# Side-chain recognition between a minibinder and a putative small terminase subunit

The target is a putative small terminase subunit, and the sequence used here may represent one domain of it.

Target sequence: MAKAIKGRTVNRSGLAEVFGVAPPTVDQWRKDGAPYVTLGGRGKEWEYDTAQVAAWLRERDVKAATGDMLADETELKRRKLAAETEKAELELAKAKGEVAPLDQVERAVARAFAEVRAGMRNLPQRTVSMLIGETDERRFKSVMMSEIDEVLKSLVTASLLDGYDEGGDGDSEE

Its site is mostly helical, with nonpolar side chains bordered by charged ones, and includes a short strand available for backbone pairing. The starting minibinder has 69 residues, forming three helices and a strand.

Starting binder sequence: MTEEELEELLDELVDLFLEAKKKRIKDYIGEEEIGGYVLIDPEEFEEYFQDSDIDFSAAKKKIIKKIIS

Computed backbone of the complex, before any changes:
């Protein structure tokens, strides 16, 4: 079959170094349809195979050199179709619950952070009676650390889950 | 220690904690948004937050020591 050309698996910076380009150029290649091995995000870096990217670049350059009416209407229609395909794939990921609007994520995080801060500000009131009269320094430390850790562990994505669960806008009930 | 001093130390602790968590959120989301969307799995997102944060652990001990002393 077609030879599976094996390059090296590299991250964004590694790919940029291999091809002598700036890292944002690598991002643009990916947006233009360059192949990748590992989907970035979720604490993971994008990973690429250098041979696959090189083949993609060569094919793109060959098409540009042998294209008929330039980046004429044929090429623009092809790019429009690719963009429509990408949008459809994004909508599918959205329907599967694998994406969220960035601003919604930011708002959910802000709500969760405010909840943690409020819980911490309430902590002195909750612990006063437990610590008044406590003379054992070891027990005092244990209680304070436990209460502080409990507040910090209350950081959850519950607000995010609520918005995520209902699809957001549908809950507004205008 | 006054109640006001305790509240200030706890606020400082929260600030350090939330800055660390904000950093982890940015690392989880990465550099990419796709049409204003980011990849996020709620269960992985929660686990990513709940992982021990070594950078914060030292700051937590330092502030708790001030609170207790």
């Amino acid at each position: 079959m077609a030879k599976a050309i094996k390059g090296r698996t590299v991250n964004r910076s590694g790919l940029a170094e291999v091809f002598g380009v700036a890292p944002p150029t690598v991002d643009q290649w990916r947006k233009d349809g360059a192949p990748y091995v590992t989907l970035g995000g979720r604490g993971k870096e994008w990973e690429y195979d250098t041979a696959q990217v090189a083949a993609w670049l060569r094919e793109r350059d060959v098409k540009a050199a042998t294209g008929d009416m330039l980046a004429d209407e044929t090429e623009l229609k092809r790019r429009k179709l690719a963009a429509e395909t990408e949008k459809a794939e994004l909508e599918l990921a959205k329907a599967k619950g694998e994406v969220a609007p960035l601003d919604q994520v930011e708002r959910a995080v802000a709500r969760a952070f405010a909840e943690v801060r409020a819980g911490m500000r309430n902590l002195p009131q909750r612990t006063v009676s437990m610590l008044i009269g406590e003379t054992d320094e070891r027990r005092f430390k244990s209680v304070m650390m436990s209460e502080i850790d409990e507040v910090l562990k209350s950081l959850v994505t519950a607000s995010l889950l609520d918005g995520y669960d209902e699809g957001g806008d549908g809950d507004s009930e205008e | 220690m006054t109640e006001e001093e305790l509240e200030e130390l706890l606020d400082e602790l929260v600030d350090l904690f939330l800055e660390a968590k904000k950093k982890r959120i940015k690392d989880y989301i990465g550099e990419e948004e796709i049409g204003g969307y980011v990849l996020i799995d709620p269960e992985e997102f929660e686990e990513y937050f709940q992982d021990s944060d070594i950078d914060f652990s030292a700051a937590k001990k330092k502030i708790i020591k001030k609170i207790i002393s």

Binder helix 1 lies along target residues Val109 to Pro124, and the binder strand pairs with target Glu98 to Leu102. Helix 2 sits near target Thr157, and helix 3 near target Met145. All structures and outcomes described here come from computation rather than experiment.

Mutations always refer to the binder. Each design is built from, and compared with, the incumbent, the best design up to that point.

## 1. p.Leu6Lys and p.Lys22Glu

Together, p.Leu6Lys and p.Lys22Glu are expected to weaken the complex greatly. Both lie in helix 1, where binder Leu6 rests on target Pro124 and binder Lys22 grazes target Phe113. The variant cannot be placed reliably, so a penalty for bringing charge to the proline contact is only an inference. The starting binder remains the incumbent.

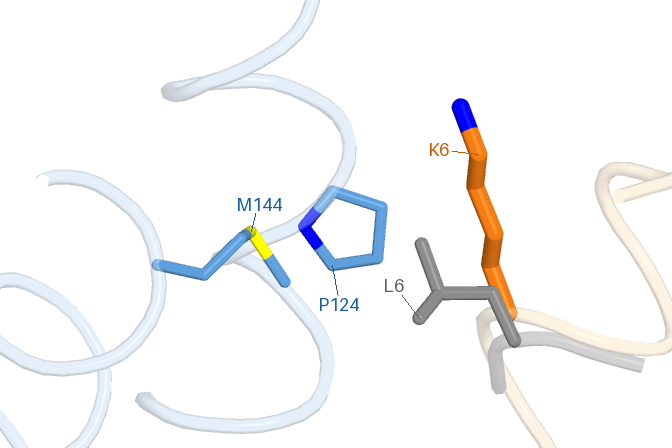
The p.Leu6Lys mutation, laid onto the earlier pose near target Pro124 and Met144, with the old side chain gray, the new one orange and target residues blue. Only one of the repeated predictions is pictured each time, with dashes for its possible hydrogen bonds; the discussion ignores those that don't recur across predictions.

## 2. p.Leu18Ile, p.Ile29Asp and p.Leu39Val

The variant carrying p.Leu18Ile, p.Ile29Asp and p.Leu39Val is predicted to associate far less readily than the incumbent and is dropped. Beforehand, binder Leu18 meets target Phe113 and Val116, binder Ile29 skims target Leu102 and Val105, and binder Leu39 touches the target's own Leu39. No dependable arrangement emerges afterward. Aspartate may suit its nonpolar neighbors poorly, but the altered branching elsewhere could also matter.

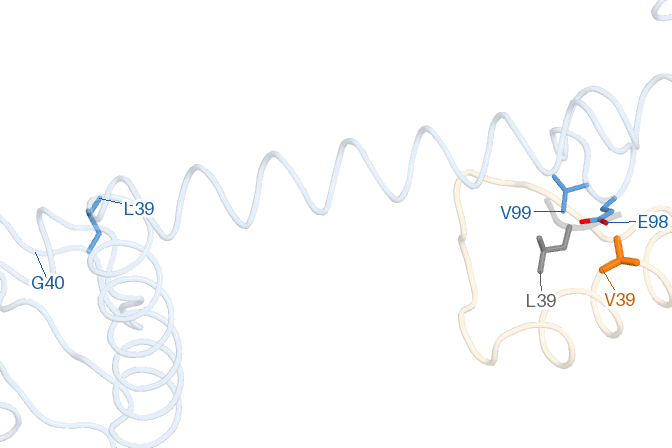
The p.Leu39Val mutation beside target Leu39, Gly40, Glu98 and Val99.

## 3. p.Ile40Glu, p.Pro42Ile and p.Lys60Thr

After p.Ile40Glu, p.Pro42Ile and p.Lys60Thr, the binder is predicted to hold the target far more loosely, so the incumbent stays. Originally, binder Ile40, just past the strand, lies against target Val99 and Val105, binder Pro42 meets target Leu161, and binder Lys60 pairs with target Asp149. The new contacts are uncertain, although burying glutamate among valines is a plausible cost.

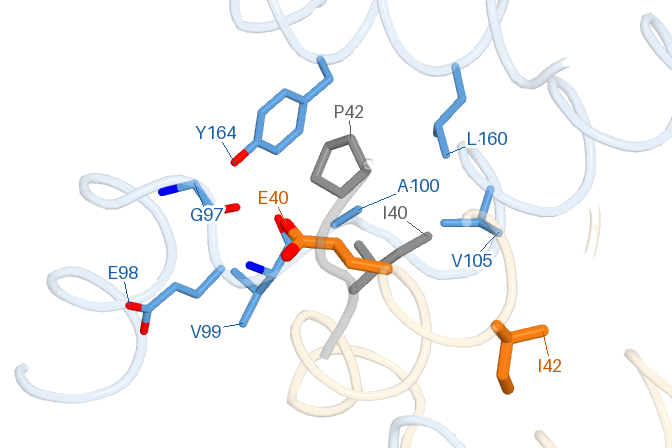
The p.Ile40Glu and p.Pro42Ile mutations, laid onto the earlier pose near target Val99, Val105, Leu160 and Tyr164.

## 4. p.Glu32Lys and p.Phe45Leu

The pair p.Glu32Lys and p.Phe45Leu is expected to strengthen the complex. At the end of helix 1, binder Glu32 forms a salt bridge with target Arg30 and touches target Trp46, but sits near the like charge of target Asp27. Lysine gives up these contacts and only brushes target Gly41 and Arg42. In helix 2, binder Leu45 retains the contact with target Thr157 but loses target Leu160.

Elsewhere, binder Asp27 gains a salt bridge with target Arg12, and binder Ile29 settles against target Leu102. Relief of repulsion may contribute, though neither mutation is tested alone. Both are carried forward in the new incumbent.

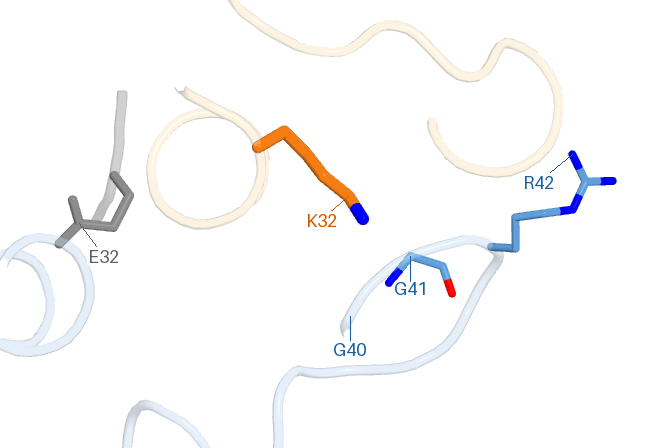
The p.Glu32Lys mutation near target Gly40, Gly41 and Arg42, with the old binder laid onto the new pose.

## 5. p.Glu7Ile and p.Leu18Gln

With p.Glu7Ile and p.Leu18Gln, the binder is predicted to associate about as readily as the incumbent, which is retained. Binder position 7 hardly reaches target Pro124 with either side chain. Binder Gln18 keeps leucine's contact with target Phe113, loses target Val116 and hydrogen-bonds to target Arg117. The polar bond may offset the lost packing.

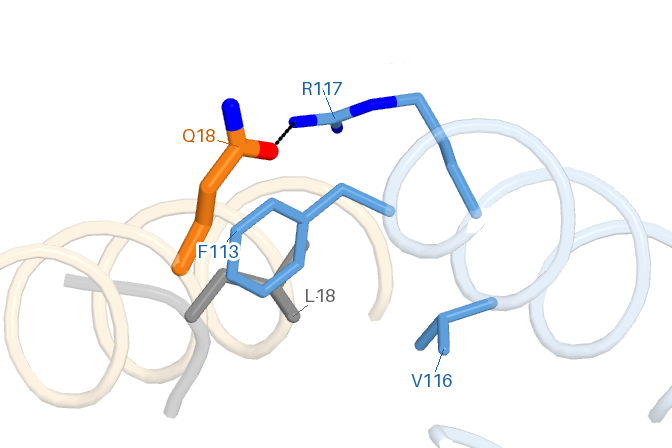
The p.Leu18Gln mutation beside target Phe113, Val116 and Arg117.

## 6. p.Leu6Lys, p.Lys22Glu and p.Lys60Phe

After p.Leu6Lys, p.Lys22Glu and p.Lys60Phe, the modelled hold on the target is far looser, and none is kept. The binder shifts, and its residue 6 leaves target Pro124 without finding a stable partner. Binder residue 22 stays against target Phe113. Binder residue 60 exchanges target Met145, Ile148 and the Asp149 salt bridge for the distant Val109. So broad a rearrangement cannot be assigned to one mutation.

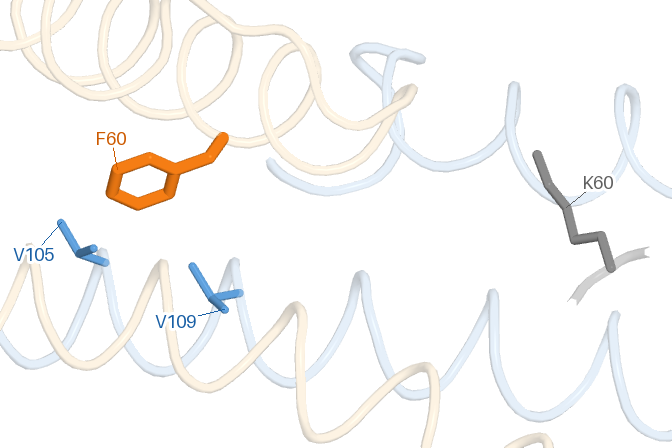
The p.Lys60Phe mutation near target Val105 and Val109, with the old binder laid onto the new pose.

## 7. p.Leu6Lys, p.Glu7Leu and p.Ile68Leu

Combining p.Leu6Lys, p.Glu7Leu and p.Ile68Leu is expected to weaken the complex greatly, leaving the incumbent in place. In a shifted pose, binder residue 6 moves from target Pro124 to Ile132, binder Leu7 finds no lasting contact, and binder residue 68 loses target Glu137. Lysine at position 6 again accompanies a large loss, which suggests, without isolating it, that charge suits this nonpolar surface poorly.

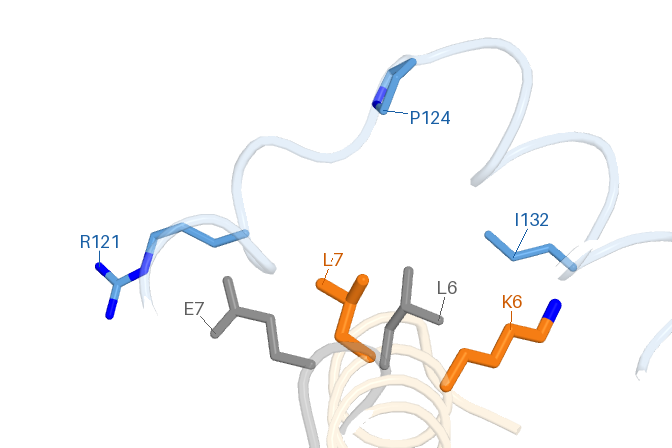
The p.Leu6Lys and p.Glu7Leu mutations with target Arg121, Pro124 and Ile132.

## 8. p.Glu7Asp, p.Asp15Thr and p.Asp27Tyr

The p.Glu7Asp, p.Asp15Thr and p.Asp27Tyr variant is predicted to associate far less readily and is set aside. In the incumbent's helix 1, Glu7 is peripheral, while Asp15 and Asp27 form salt bridges with target Arg117 and Arg12, respectively. Removing those charges may explain the loss, but there is no trustworthy pose to confirm it.

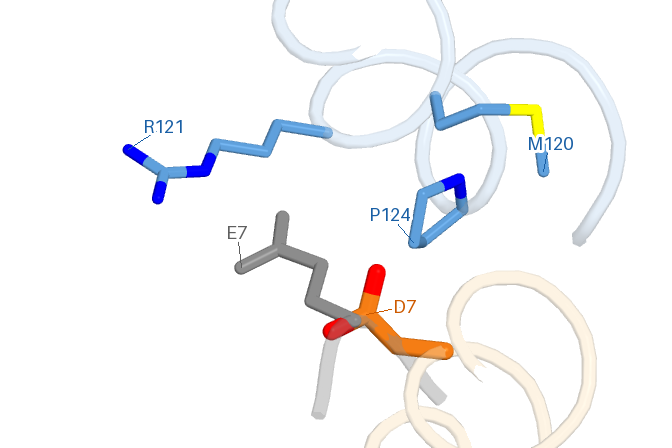
The p.Glu7Asp mutation near target Met120, Arg121 and Pro124.

## 9. p.Phe17Tyr, p.Lys21Phe and p.Phe49Glu

After p.Phe17Tyr, p.Lys21Phe and p.Phe49Glu, the binder is predicted to hold on more loosely than the incumbent, which stays. As the binder shifts, its residue 17 moves from target Leu152 and Leu155 to Met120 and Ile148, and its residue 21 from target Phe113 and Leu155 to Leu152. Binder Phe49 covers target Leu155, Val156, Thr157 and Leu160, whereas glutamate merely grazes Val156. Losing that aromatic cover probably contributes.

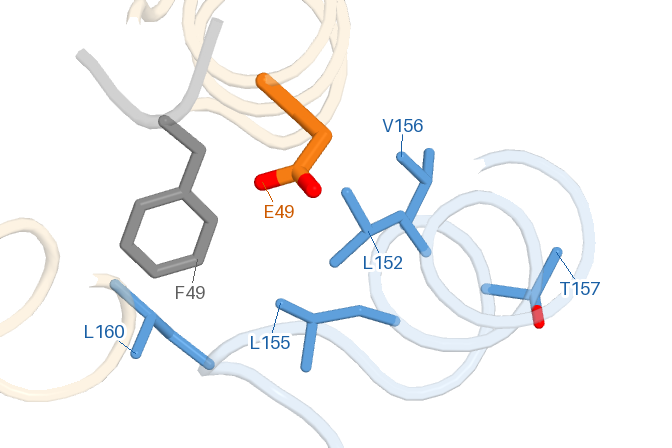
The p.Phe49Glu mutation among target Leu152, Leu155, Val156, Thr157 and Leu160.

## 10. p.Asp11Tyr, p.Gly30Ile and p.Lys32Ser

Together, p.Asp11Tyr, p.Gly30Ile and p.Lys32Ser are expected to leave the strength of the complex about unchanged, and they are not adopted. Binder residue 11 trades its salt bridge with target Arg121 for packing against that arginine and Pro124. Binder residue 30 keeps its backbone hydrogen bond to target Arg30 and adds contact with target Asp27, while binder residue 32 remains marginal. The pose shifts, and gains and losses apparently balance.

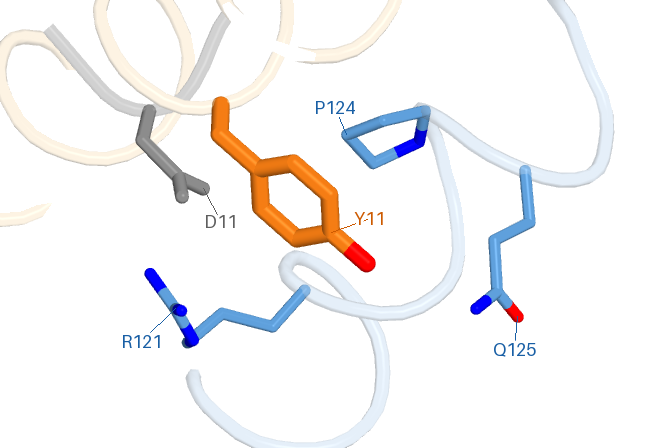
The p.Asp11Tyr mutation near target Arg121, Pro124 and Gln125, with the old binder laid onto the new pose.

## 11. p.Leu10Phe and p.Lys61Gln

With p.Leu10Phe and p.Lys61Gln, the binder is predicted to associate far less readily, and both are discarded. Binder Leu10 nestles among target Met120, Leu123, Pro124 and Ile148. Phenylalanine loses Met120 but reaches target Thr127 and Met144. Binder position 61 has no persistent target contact either way. These contacts do not readily explain so large a loss, though the rigid ring may fit less comfortably.

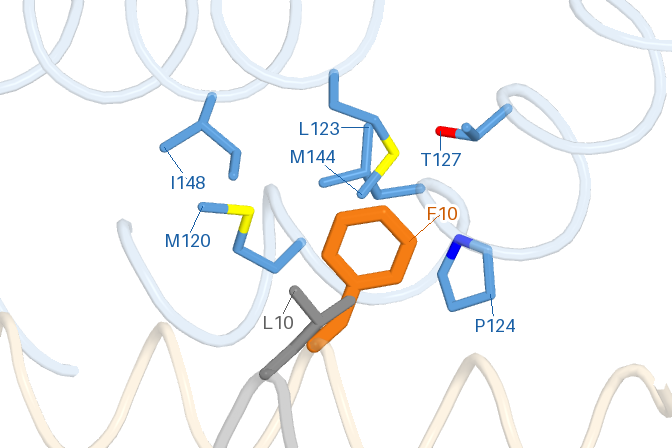
The p.Leu10Phe mutation among target Met120, Leu123, Pro124, Thr127, Met144 and Ile148.

## 12. p.Ile40Ser and p.Ile68Leu

After p.Ile40Ser and p.Ile68Leu, the computed hold on the target is looser, so the incumbent stands. Binder Ser40 preserves the backbone hydrogen bond to target Glu98 but loses isoleucine's packing against Glu98 and Val99. The pose shifts, and binder residue 68 moves from target Glu137 to Lys141. Position 40 seems to need nonpolar bulk as well as backbone pairing, although either mutation could be responsible.

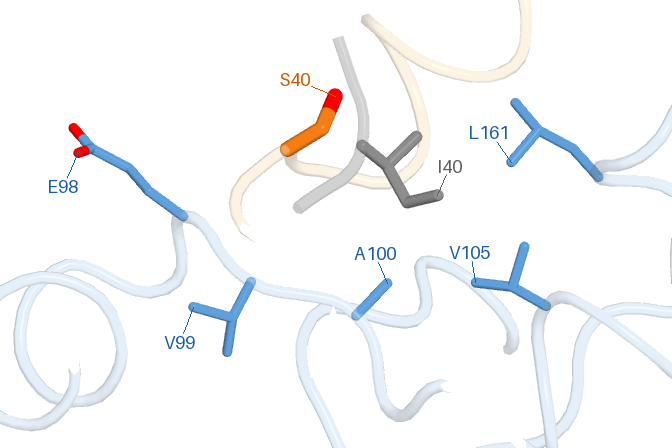
The p.Ile40Ser mutation beside target Glu98, Val99, Ala100, Val105 and Leu161.

## 13. p.Lys21Trp and p.Ile40Glu

The pair p.Lys21Trp and p.Ile40Glu is expected to weaken the complex greatly and is not retained. Bulky tryptophan replaces a flexible lysine lying against target Phe113 and Leu155, and glutamate replaces the isoleucine beside target Val99. The variant has no reliable placement, but the result fits a nonpolar preference at binder position 40.

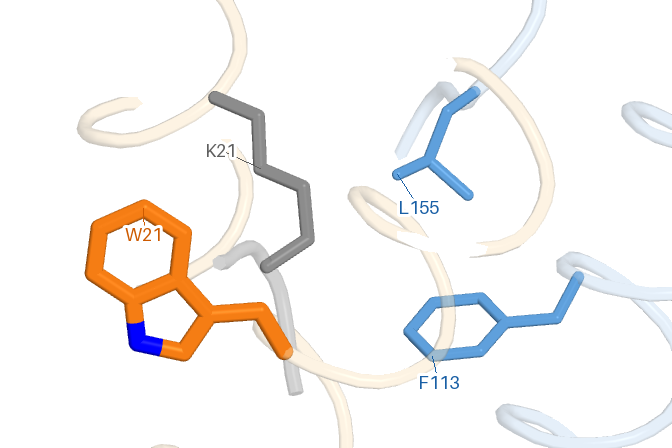
The p.Lys21Trp mutation, laid onto the earlier pose beside target Phe113 and Leu155.

## 14. p.Leu13Lys and p.Ile34Val

The p.Leu13Lys and p.Ile34Val variant is predicted to associate far less readily than the incumbent, which remains. Binder Leu13 lightly touches target Met120 and Ile148, and binder Ile34, in a loop, rests on target Glu86. These modest contacts explain little, and the new pose is unresolved. Lysine might disturb the nonpolar interface or the binder's own fold.

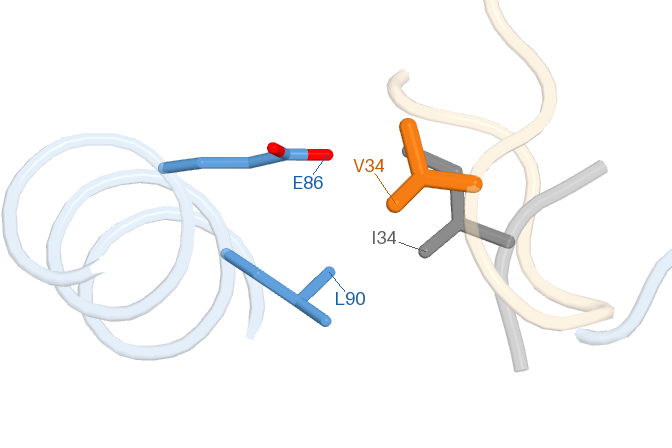
The p.Ile34Val mutation near target Glu86 and Leu90.

## 15. p.Phe17Tyr and p.Val38Tyr

After p.Phe17Tyr and p.Val38Tyr, the binder is predicted to hold on far more loosely, and neither is kept. Binder Phe17 lies against target Leu152 and Leu155. In the strand, binder Val38 bonds to the backbone of target Ala100 and tucks against target Leu102 and Val105. Tyrosine could bury a hydroxyl at the first site or crowd the second, but no credible pose distinguishes these possibilities.

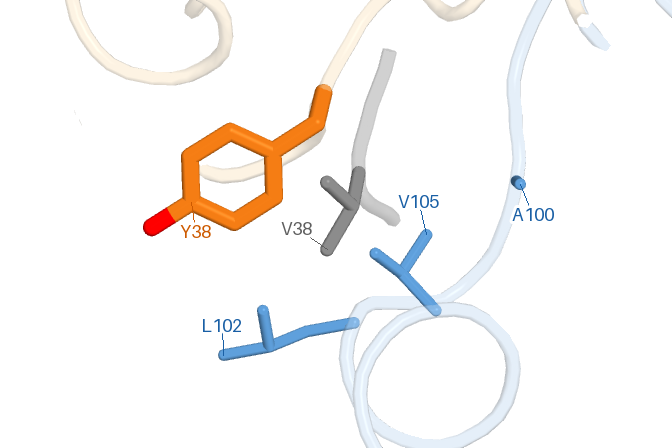
The p.Val38Tyr mutation beside target Ala100, Leu102 and Val105.

## 16. p.Leu10Thr, p.Asp15Ile and p.Ile64Phe

Combining p.Leu10Thr, p.Asp15Ile and p.Ile64Phe is expected to weaken the complex greatly, so the incumbent continues. In a shifted pose, the smaller binder Thr10 touches target Pro124 and Met144 but loses Met120, Leu123 and Ile148. Binder Ile15 cannot maintain the salt bridge with target Arg117. Binder residue 64 leaves target Lys141, Met144 and Met145 for Glu137. Lost packing and lost charge pairing may both contribute.

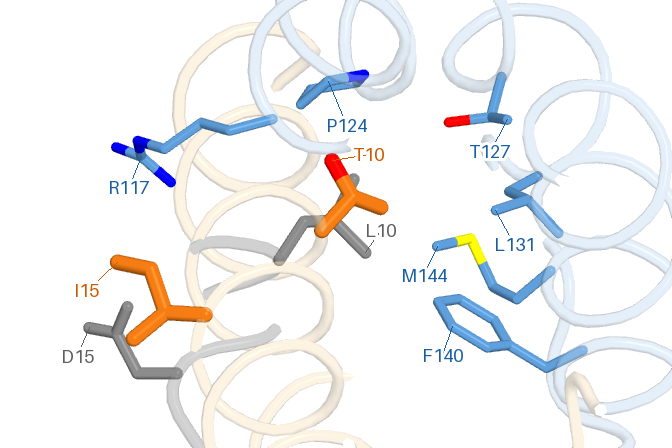
The p.Leu10Thr and p.Asp15Ile mutations near target Arg117, Pro124 and Met144, with the old binder laid onto the new pose.

## 17. p.Phe17Val, p.Leu18Ser and p.Val38Ser

The variant with p.Phe17Val, p.Leu18Ser and p.Val38Ser is predicted to associate far less readily and is dropped. The binder shifts, its residue 17 leaving target Leu152 and Leu155 for Phe113, and its residue 18 losing target Val116. Binder Ser38 adds a hydrogen bond to the backbone of target Ala100 but gives up target Leu102 and Val105. The added bond apparently cannot repay the combined loss of nonpolar surface.

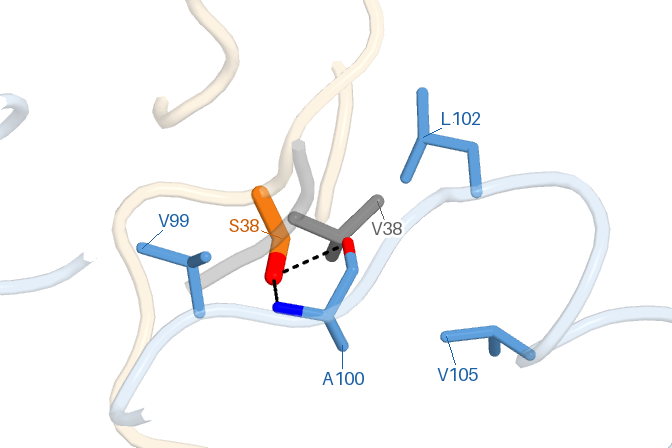
The p.Val38Ser mutation beside target Val99, Ala100, Leu102 and Val105.

## 18. p.Lys22Glu, p.Ser57Asp and p.Lys60Phe

After p.Lys22Glu, p.Ser57Asp and p.Lys60Phe, the binder is predicted to hold the target more tightly, and it becomes the incumbent. Binder Glu22 keeps the contact with target Phe113 and adds a salt bridge with target Arg117. In helix 3, binder Asp57 pairs with target Lys141, where serine had no stable partner. Binder residue 60 leaves target Met145, Ile148 and Asp149 to lie against Phe140. The pose shifts, bringing binder Glu3 and Leu6 onto target Val128.

Charge complementarity and aromatic packing plausibly cooperate. Design 6 shares p.Lys22Glu and p.Lys60Phe, so the contrasting outcome rests on keeping binder Leu6, adding Asp57, or both.

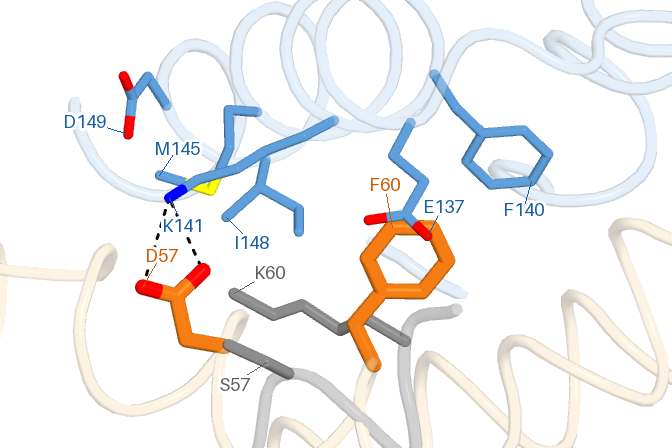
The p.Lys60Phe and p.Ser57Asp mutations with target Phe140, Lys141, Met145 and Asp149.

## What the predictions favor

Design 18 is the best overall, carrying p.Lys22Glu, p.Glu32Lys, p.Phe45Leu, p.Ser57Asp and p.Lys60Phe. It is predicted to be far better than the starting binder, and its interface is modelled with confidence.

Final binder sequence: MTEEELEELLDELVDLFLEAKEKRIKDYIGEKEIGGYVLIDPEELEEYFQDSDIDFDAAFKKIIKKIIS

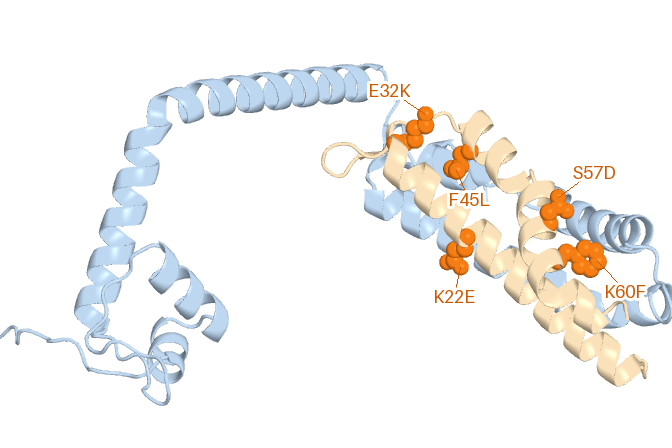
The whole final complex, with the target pale blue, the binder pale orange and side chains that differ from the start as orange spheres.

The predictions favor a nonpolar face on helix 1. Binder Leu6 and Leu10 cover the region around target Val128 and Leu131, binder Val14, Phe17 and Leu18 gather around target Met120, and binder Ile25 meets target Val109 and Phe113. They also favor backbone pairing with target Glu98, Ala100 and Leu102, supported by aromatic Tyr37 and branched, nonpolar Val38 and Ile40 on the binder. Binder Phe49 spans target Phe113, Leu152 and Leu155, while binder Phe56 and Phe60 cover the target helix from Phe140 to Ile148.

At the margins, the favored design places acidic residues 22 and 57 opposite target Arg117 and Lys141. Binder positions 7, 11, 18, 30 and 32 tolerate some substitutions.

Because mutations come in groups, the cautions are inferences. The predictions disfavor designs with lysine at binder position 6 or 13, a larger or more polar residue at 10 or 38, or a polar or charged residue at 40 or 49. They likewise disfavor those that replace binder Asp15 or Phe17, or put an aromatic ring in place of binder Lys21.